The target was glutathione reductase from Bacillota.

Target sequence: MENLFEQIRAFLSAPTENADEFDASDALIWVDWGEEDDAVLGYLNDVLPEAAQIDYECTDSAEERGFDILLKVDGAAHAIPYAADAADRDTTLKAAQEYLAPMYEIRWYMGSLGSDTLAFCVLQAEQWRRLAQEFGAETLDYYFAPIDADSKMFEMDADEVFDLLEQRKQ

Starting minibinder sequence: RRRRERFEFTDEQLEQMKEISRNVDISDLSDDEALEEILDYARENFPEHYEELKEIIEGNLEALVYMMRRR

In silico complex, binder last:
């Protein structure tokens, strides 16, 4: 994860100048708006060390969505709390963040807003704290938004996306 | 993992896209039908800006239809 940390740190040193280079970096996990939710967990695991990888299992469900994803923690399995009719990426990401806490944090790369995909970064919580120390917590959160229960990302409608884009142009 | 295409919206383009999203109902349409209805609205209501809007709409169609269906 030190390589991902250094790529994010390099971006934060000059965000406007480094945005194009950062878009090509290994630090970004790109997720389509309609992406399959088990694929999102797979993408997170591709950047996590083996010992920290999310232990999940896809199963059939009687609900309209047809499936569940179970997260396995300490020998117990917990279903991601999807709505009956559909899975969604926000619920998947919030469950993944809860699974990884307190050692790892997923953050939403805000430069991905206004594209056909959204991008995310994963670092150790300590690495995010080091970035907050170096660049300021307000600057860090501006570019890399934390994911919590109130986060709205893929659940935004078009008005919300365009309003947020307009707000961020200031 | 996939590199996205980035669009930078002018303030005018943002207002035009907001109007399109509010006034075109695509909830019962296929993606192809949705594209047609969105482009028809843009052509009719923003003829001077249509070619620019068309590029934005076609370049972001999957995301746009997804977020418009959520309302």
């Amino acid at each position: 994860m030190e390589n991902l940390f250094e790529q994010i740190r390099a971006f934060l040193s000059a965000p406007t100048e480094n945005a194009d280079e950062f878009d090509a970096s290994d630090a970004l996990i790109w997720v389509d708006w309609g992406e399959e939710d088990d694929a999102v967990l797979g993408y997170l695991n591709d950047v996590l060390p083996e010992a920290a990888q999310i232990d999940y299992e896809c199963t059939d469900s009687a609900e309209e969505r047809g499936f569940d994803i179970l997260l396995k923690v300490d020998g117990a399995a917990h279903a991601i709390p999807y709505a009956a009719d559909a899975a969604d990426r926000d619920t998947t990401l919030k469950a993944a963040q809860e699974y990884l806490a307190p050692m790892y944090e997923i953050r939403w790369y805000m430069g991905s807003l206004g594209s056909d995909t959204l991008a995310f970064c994963v670092l150790q919580a300590e690495q995010w704290r080091r970035l907050a120390q170096e660049f300021g917590a307000e600057t860090l959160d501006y570019y890399f938004a934390p994911i919590d229960a109130d986060s709205k990302m893929f659940e935004m409608d078009a008005d919300e996306v365009f309003d947020l884009l307009e707000q961020r142009k200031q | 993992r996939r590199r996205r295409e980035r669009f930078e919206f002018t303030d005018e383009q943002l207002e035009q896209m907001k109007e399109i999203s509010r006034n075109v109902d695509i909830s019962d349409l296929s993606d192809d039908e949705a594209l047609e209805e969105i482009l028809d609205y843009a052509r009719e209501n923003f003829p001077e800006h249509y070619e620019e809007l068309k590029e934005i709409i076609e370049g972001n169609l999957e995301a746009l239809v997804y977020m418009m269906r959520r309302r």

The structures and the changes in binding were all computed rather than measured.

## Mutant 1: K18E, L64F

When K18E and L64F were applied, predicted binding weakened greatly. Binder Lys18 had formed salt bridges with target Asp163 and Glu166, and both replaced residues had rested against target Phe162. The mutant could not be placed reliably. A glutamate facing two carboxylates was a plausible cause, although the bulkier Phe64 may have contributed.

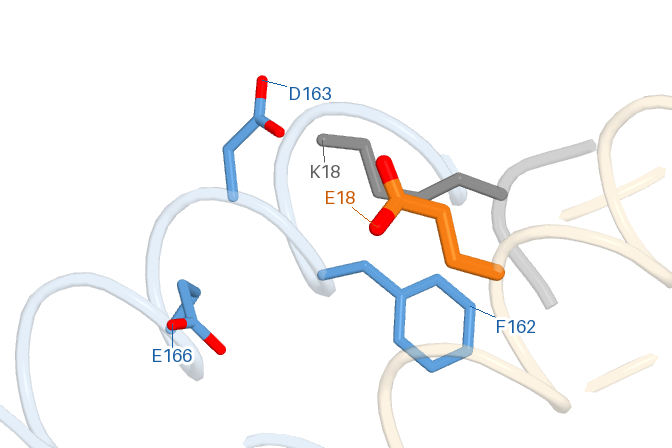
K18E beside target Phe162, Asp163 and Glu166, with the old side chain gray, the new one orange and target residues blue. In every panel, a dashed line is a polar contact in that particular model; some don't hold up in repeat predictions, and the text doesn't count them.

## Mutant 2: E5S, E15Y

The next mutant combined E5S and E15Y, which left predicted affinity about level with the running best, still the starting design. Binder Ser5 gained backbone hydrogen bonding to target Asp116. Tyr15 removed a negative charge near target Glu166 but found no lasting contact. Neither mutation was kept.

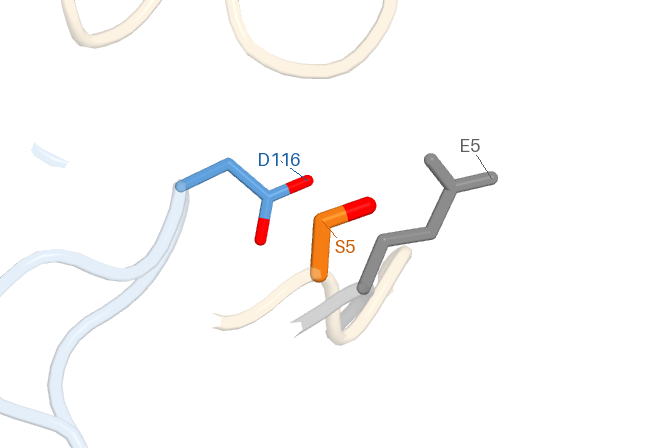
E5S beside target Asp116.

## Mutant 3: M17L, S21T

Binding after M17L and S21T was predicted to be about the same. Binder Leu17 lay against target Phe162 as methionine had, suggesting that either hydrophobic side chain could serve. Thr21 traded a hydrogen bond to target Asp159 for packing against target Ala158. The pair was set aside.

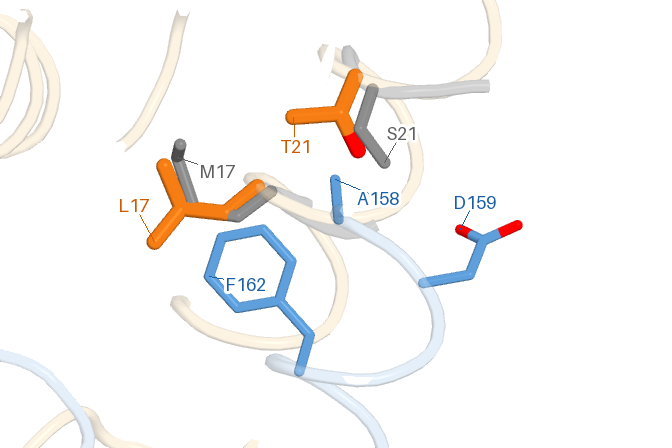
S21T and M17L with target Ala158, Asp159 and Phe162.

## Mutant 4: R6E, M17I

The mutant carrying R6E and M17I was expected to be far less able to bind, and no dependable arrangement of the complex emerged. Binder Arg6 had formed a salt bridge with target Asp23, which glutamate would repel. Alternatively, the β-branched Ile17 may have fitted target Phe162 less well than methionine or leucine.

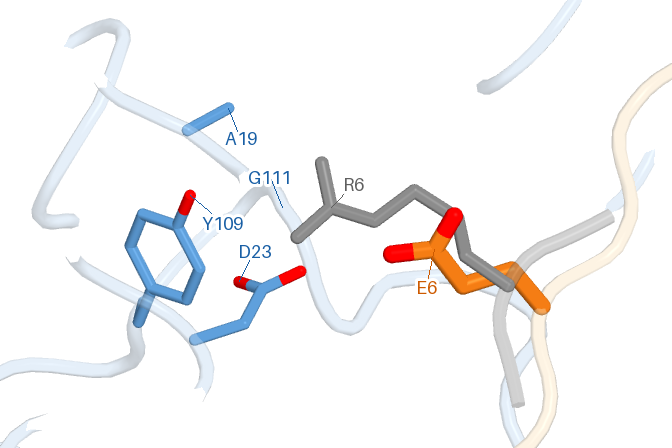
R6E with target Ala19, Asp23, Tyr109 and Gly111.

## Mutant 5: K18E, S21E, D25E

Together, K18E, S21E and D25E seemed to hurt predicted binding severely, leaving the binder's position uncertain. Binder Asp25 had made no stable contact, whereas Lys18 and Ser21 had faced the acidic patch of target Asp159, Asp163 and Glu166. This second loss involving Glu18 again suggested charge repulsion, without isolating it.

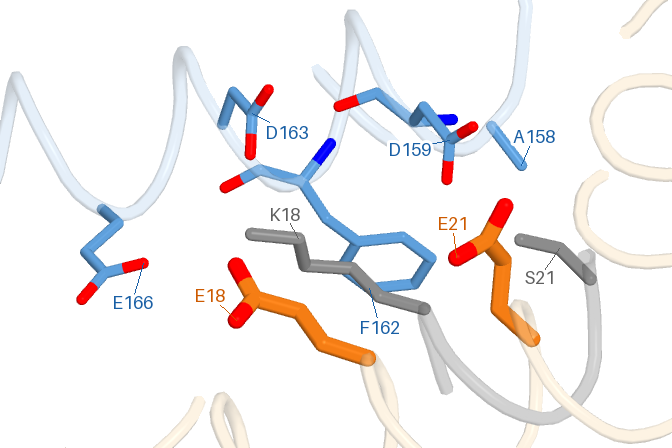
K18E and S21E with target Asp159, Phe162, Asp163 and Glu166.

## Mutant 6: D11S, L14I

D11S with L14I was a predicted improvement on the running best. Binder Ser11 formed a hydrogen bond to target Glu166, where aspartate had only grazed target Lys169. Ile14 retained the leucine's contacts with target Leu165 and Glu166 but exchanged Lys169 for Phe162, which binder Phe9 also reached.

Less negative charge and better burial of the aromatic ring may have outweighed the loss of the salt bridge between binder Lys18 and target Glu166. Both mutations were carried forward.

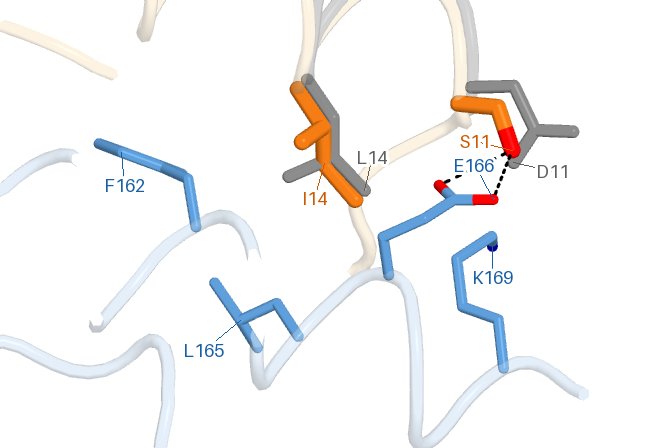
L14I and D11S with target Phe162, Leu165, Glu166 and Lys169.

## Mutant 7: I14V, S21Y

When I14V and S21Y were applied to the new running best, modelled binding fell sharply, and no reliable complex was obtained. The shorter valine may have loosened packing against target Phe162 and Leu165. Tyrosine may have crowded target Ala158 and Asp159, which binder Ser21 had only brushed.

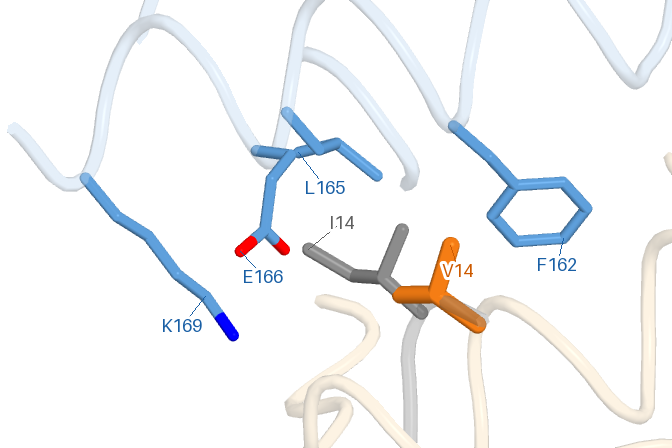
I14V with target Phe162, Leu165, Glu166 and Lys169.

## Mutant 8: F7P, N60M, M68I

F7P, N60M and M68I came next, and raised predicted affinity above the running best. Binder Pro7 settled against target Gly114 and Ser115, a loop that phenylalanine had scarcely reached. Met60 gave up a hydrogen bond to the backbone of target Asp116 and joined the cluster around target Phe162, while Ile68 made no lasting contact. Binder Arg70 also gained a hydrogen bond to the backbone of target Phe154.

Added hydrophobic burial was a plausible explanation, though no mutation could be credited alone. All three were carried forward.

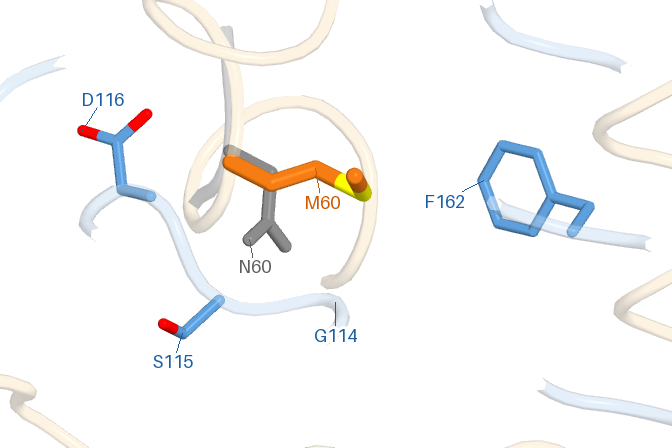
N60M with target Gly114, Ser115, Asp116 and Phe162.

## Mutant 9: I14F, L61I, A63V

Binding after I14F, L61I and A63V was predicted to be much weaker. Binder Phe14 and Val63 kept their predecessors' packing partners, Val63 adding target Ser115, while Ile61 had none. The binder shifted, however, pulling its Pro7 from the target loop and its Phe9 from target Leu165. Extra bulk at position 14 or 63 may have forced this movement.

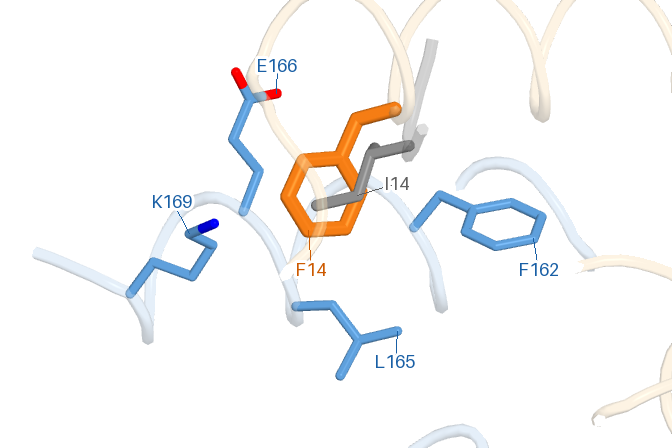
I14F with target Phe162, Leu165, Glu166 and Lys169.

## Mutant 10: R3D, R6K

The mutant with R3D and R6K was expected to bind about as well as the running best, and was not kept. Both binder arginines had only skimmed the target; Asp3 made no stable contact, and Lys6 grazed target Ser115. Binder Pro7 lost its packing without evident cost, suggesting that this contact was dispensable.

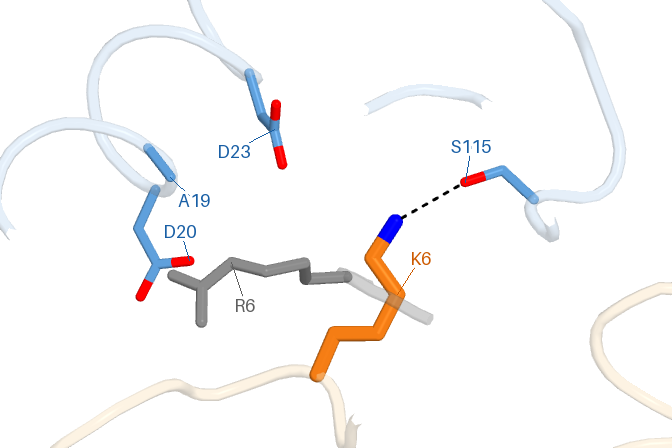
R6K with target Ala19, Asp20, Asp23 and Ser115.

## Mutant 11: R22E, M60Y, Y66R

R22E, M60Y and Y66R together appeared to damage predicted binding badly. Binder Glu22 turned a salt bridge with target Asp159 into a meeting of like charges. Arg66 kept contact with target Trp33 but lost Gly34, while Tyr60 stayed on target Phe162 and hydrogen-bonded to the backbone of Gly114. Binder Ser11 also lost its hydrogen bond. The charge reversal was the simplest explanation, but was not tested alone.

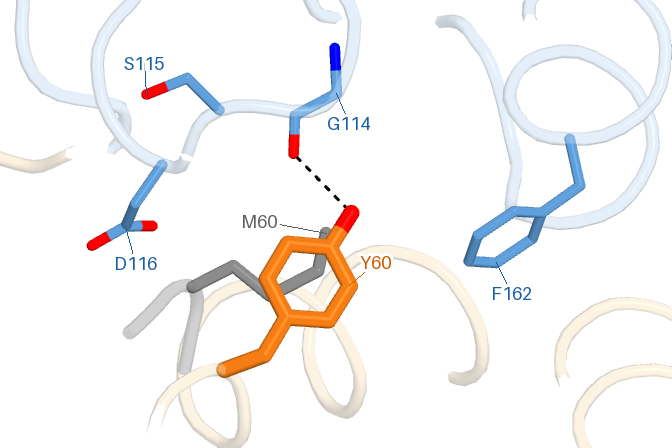
M60Y with target Gly114, Ser115, Asp116 and Phe162.

## Mutant 12: P7F, G59M, M67R

The combination of P7F, G59M and M67R was a large predicted regression. Binder Phe7 lost the proline's loop contacts, and Met59 remained peripheral. Arg67 kept the methionine's partners, including target Trp33, Ala158 and Val161, and added hydrogen bonds to the backbone of target Met153 and Met156. These may not have repaid the cost of burying a charge in a largely nonpolar site. Binder Tyr66 and Arg70 also lost some contact.

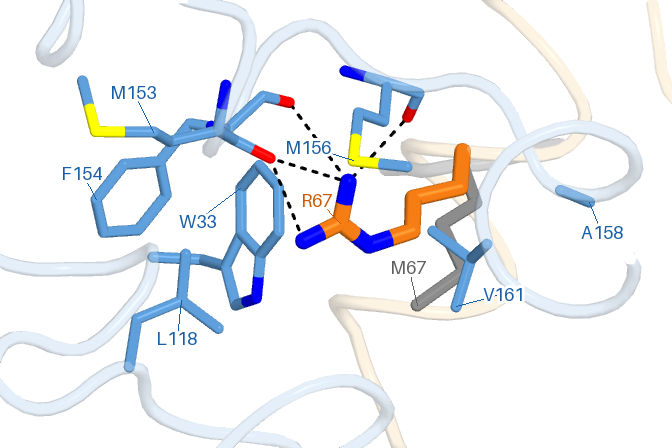
M67R with target Trp33, Met153, Met156, Ala158 and Val161.

## Mutant 13: R1N, E62R, R70M

When R1N, E62R and R70M were applied, predicted binding persisted almost unchanged. Binder Arg62 replaced repulsion from target Asp32 with a salt bridge. Met70 still lay against target Glu155 and Asp157 but lost the hydrogen bond to Phe154, and position 1 stayed unengaged. Gain and loss may have cancelled, and the running best stood.

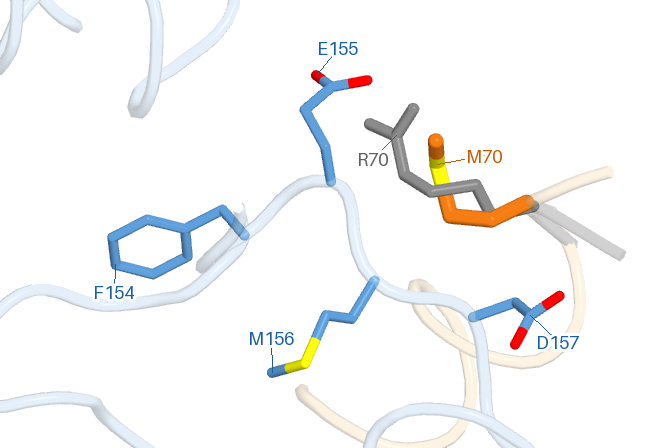
R70M with target Phe154, Glu155, Met156 and Asp157.

## Mutant 14: R2A, K18H

R2A and K18H followed, and neither raised nor lowered predicted affinity appreciably. Binder Ala2 remained marginal. His18 stayed against target Phe162 and exchanged the salt bridge with Asp163 for a hydrogen bond to Asp159. The binder's N-terminal loop gained contacts as its Ser11 and Met60 lost theirs. Although the pair was not kept, it suggested that position 18 did not require a full positive charge.

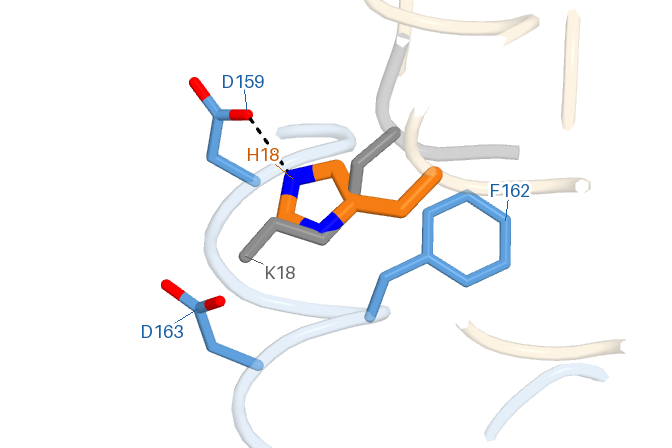
K18H with target Asp159, Phe162 and Asp163.

## Mutant 15: R6M, L61I

Computed binding after R6M and L61I was essentially the same, and neither was retained. Binder Met6 lost the arginine's faint contacts around target Asp23, while Ile61 brushed target Asp116 as leucine had. This tolerance pointed to I14F or A63V as the likelier source of the loss in mutant 9.

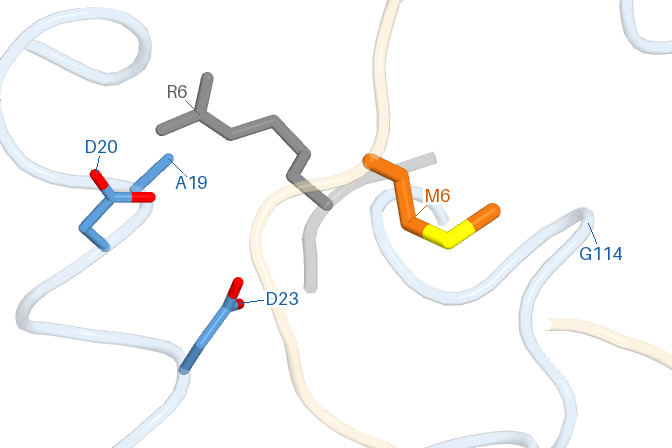
R6M with target Ala19, Asp20, Asp23 and Gly114.

## Mutant 16: R1V, R3Q, R6T

R1V, R3Q and R6T were expected to leave the binder about as able to bind as before. Binder Val1 grazed target Asp116, the Gln3 backbone hydrogen-bonded to target Ser115 and Thr117, and Thr6 bonded to target Asp23 and Tyr109. These added contacts did not explain the level result, and the running best was unchanged.

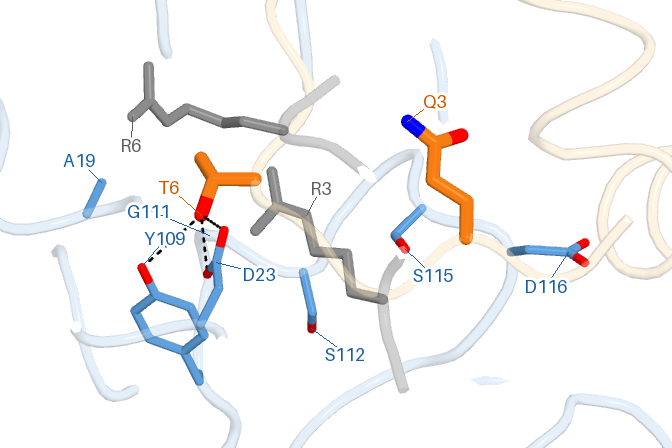
R6T and R3Q with target Asp23, Tyr109, Gly111 and Ser115.

## Mutant 17: R3K, R6K, A63G

R3K, R6K and A63G together seemed to hurt predicted binding. Binder Lys3 gained contact with target Trp30, and Lys6 with target Leu113 to Ser115. Gly63, however, largely lost the alanine's hold on target Trp33 and Asp116, and binder Arg70 lost its hydrogen bond. Because R6K and other changes at position 3 had been tolerated, the missing methyl group, or glycine's poor helix propensity, was the likelier cause.

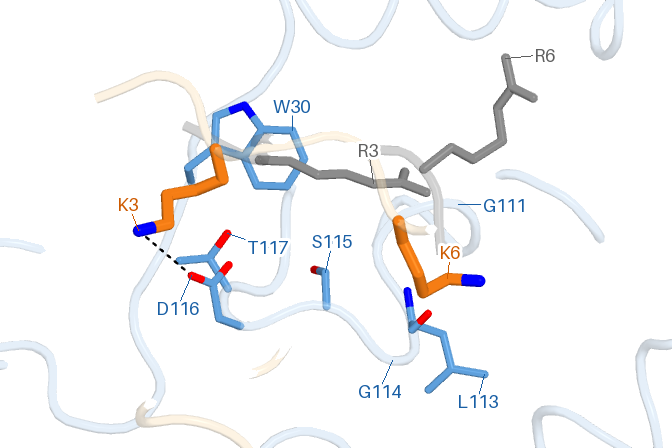
R6K and R3K with target Trp30, Leu113, Gly114 and Ser115.

## The design and its interface

The best design was mutant 8, which carried F7P, D11S, L14I, N60M and M68I. Its interface was confidently modelled, and its predicted binding far exceeded that of the starting design.

Final sequence: RRRRERPEFTSEQIEQMKEISRNVDISDLSDDEALEEILDYARENFPEHYEELKEIIEGMLEALVYMIRRR

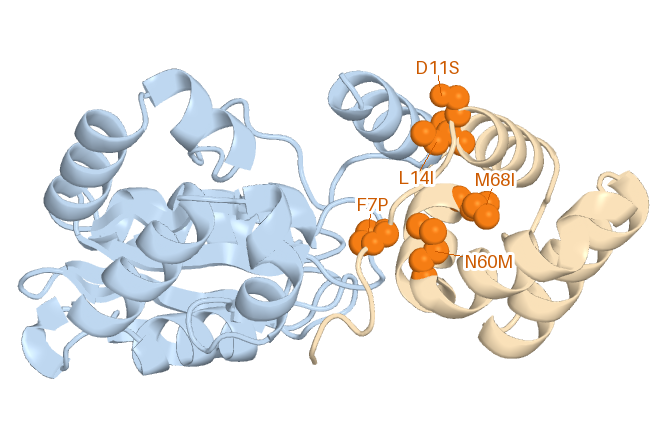
The final complex, with the target pale blue, the binder pale orange and side chains differing from the start as orange spheres.

The predictions favored a binder that covered two hydrophobic sites while respecting their acidic surroundings, although every mutation was tested in combination. At target Phe162 and Leu165, they favored nonpolar side chains: binder Phe9, Ile14, Met60, and methionine or leucine at 17. Around target Trp33, they favored a small alanine at binder position 63, an aromatic Tyr66 and an uncharged Met67. Along target Asp159, Asp163 and Glu166, the preferred binder residues were cations or hydrogen-bond donors, namely Ser11, Arg22, and lysine or histidine at 18.

The binder's first six residues tolerated most changes, though a mutant containing Glu6 and Ile17 fared badly. The main features to avoid, as inferred from the predictions, were acidic residues at binder positions 18, 21 and 22, a bulky residue at 21, a charge at 67, and side chains larger or smaller than isoleucine at 14 and alanine at 63.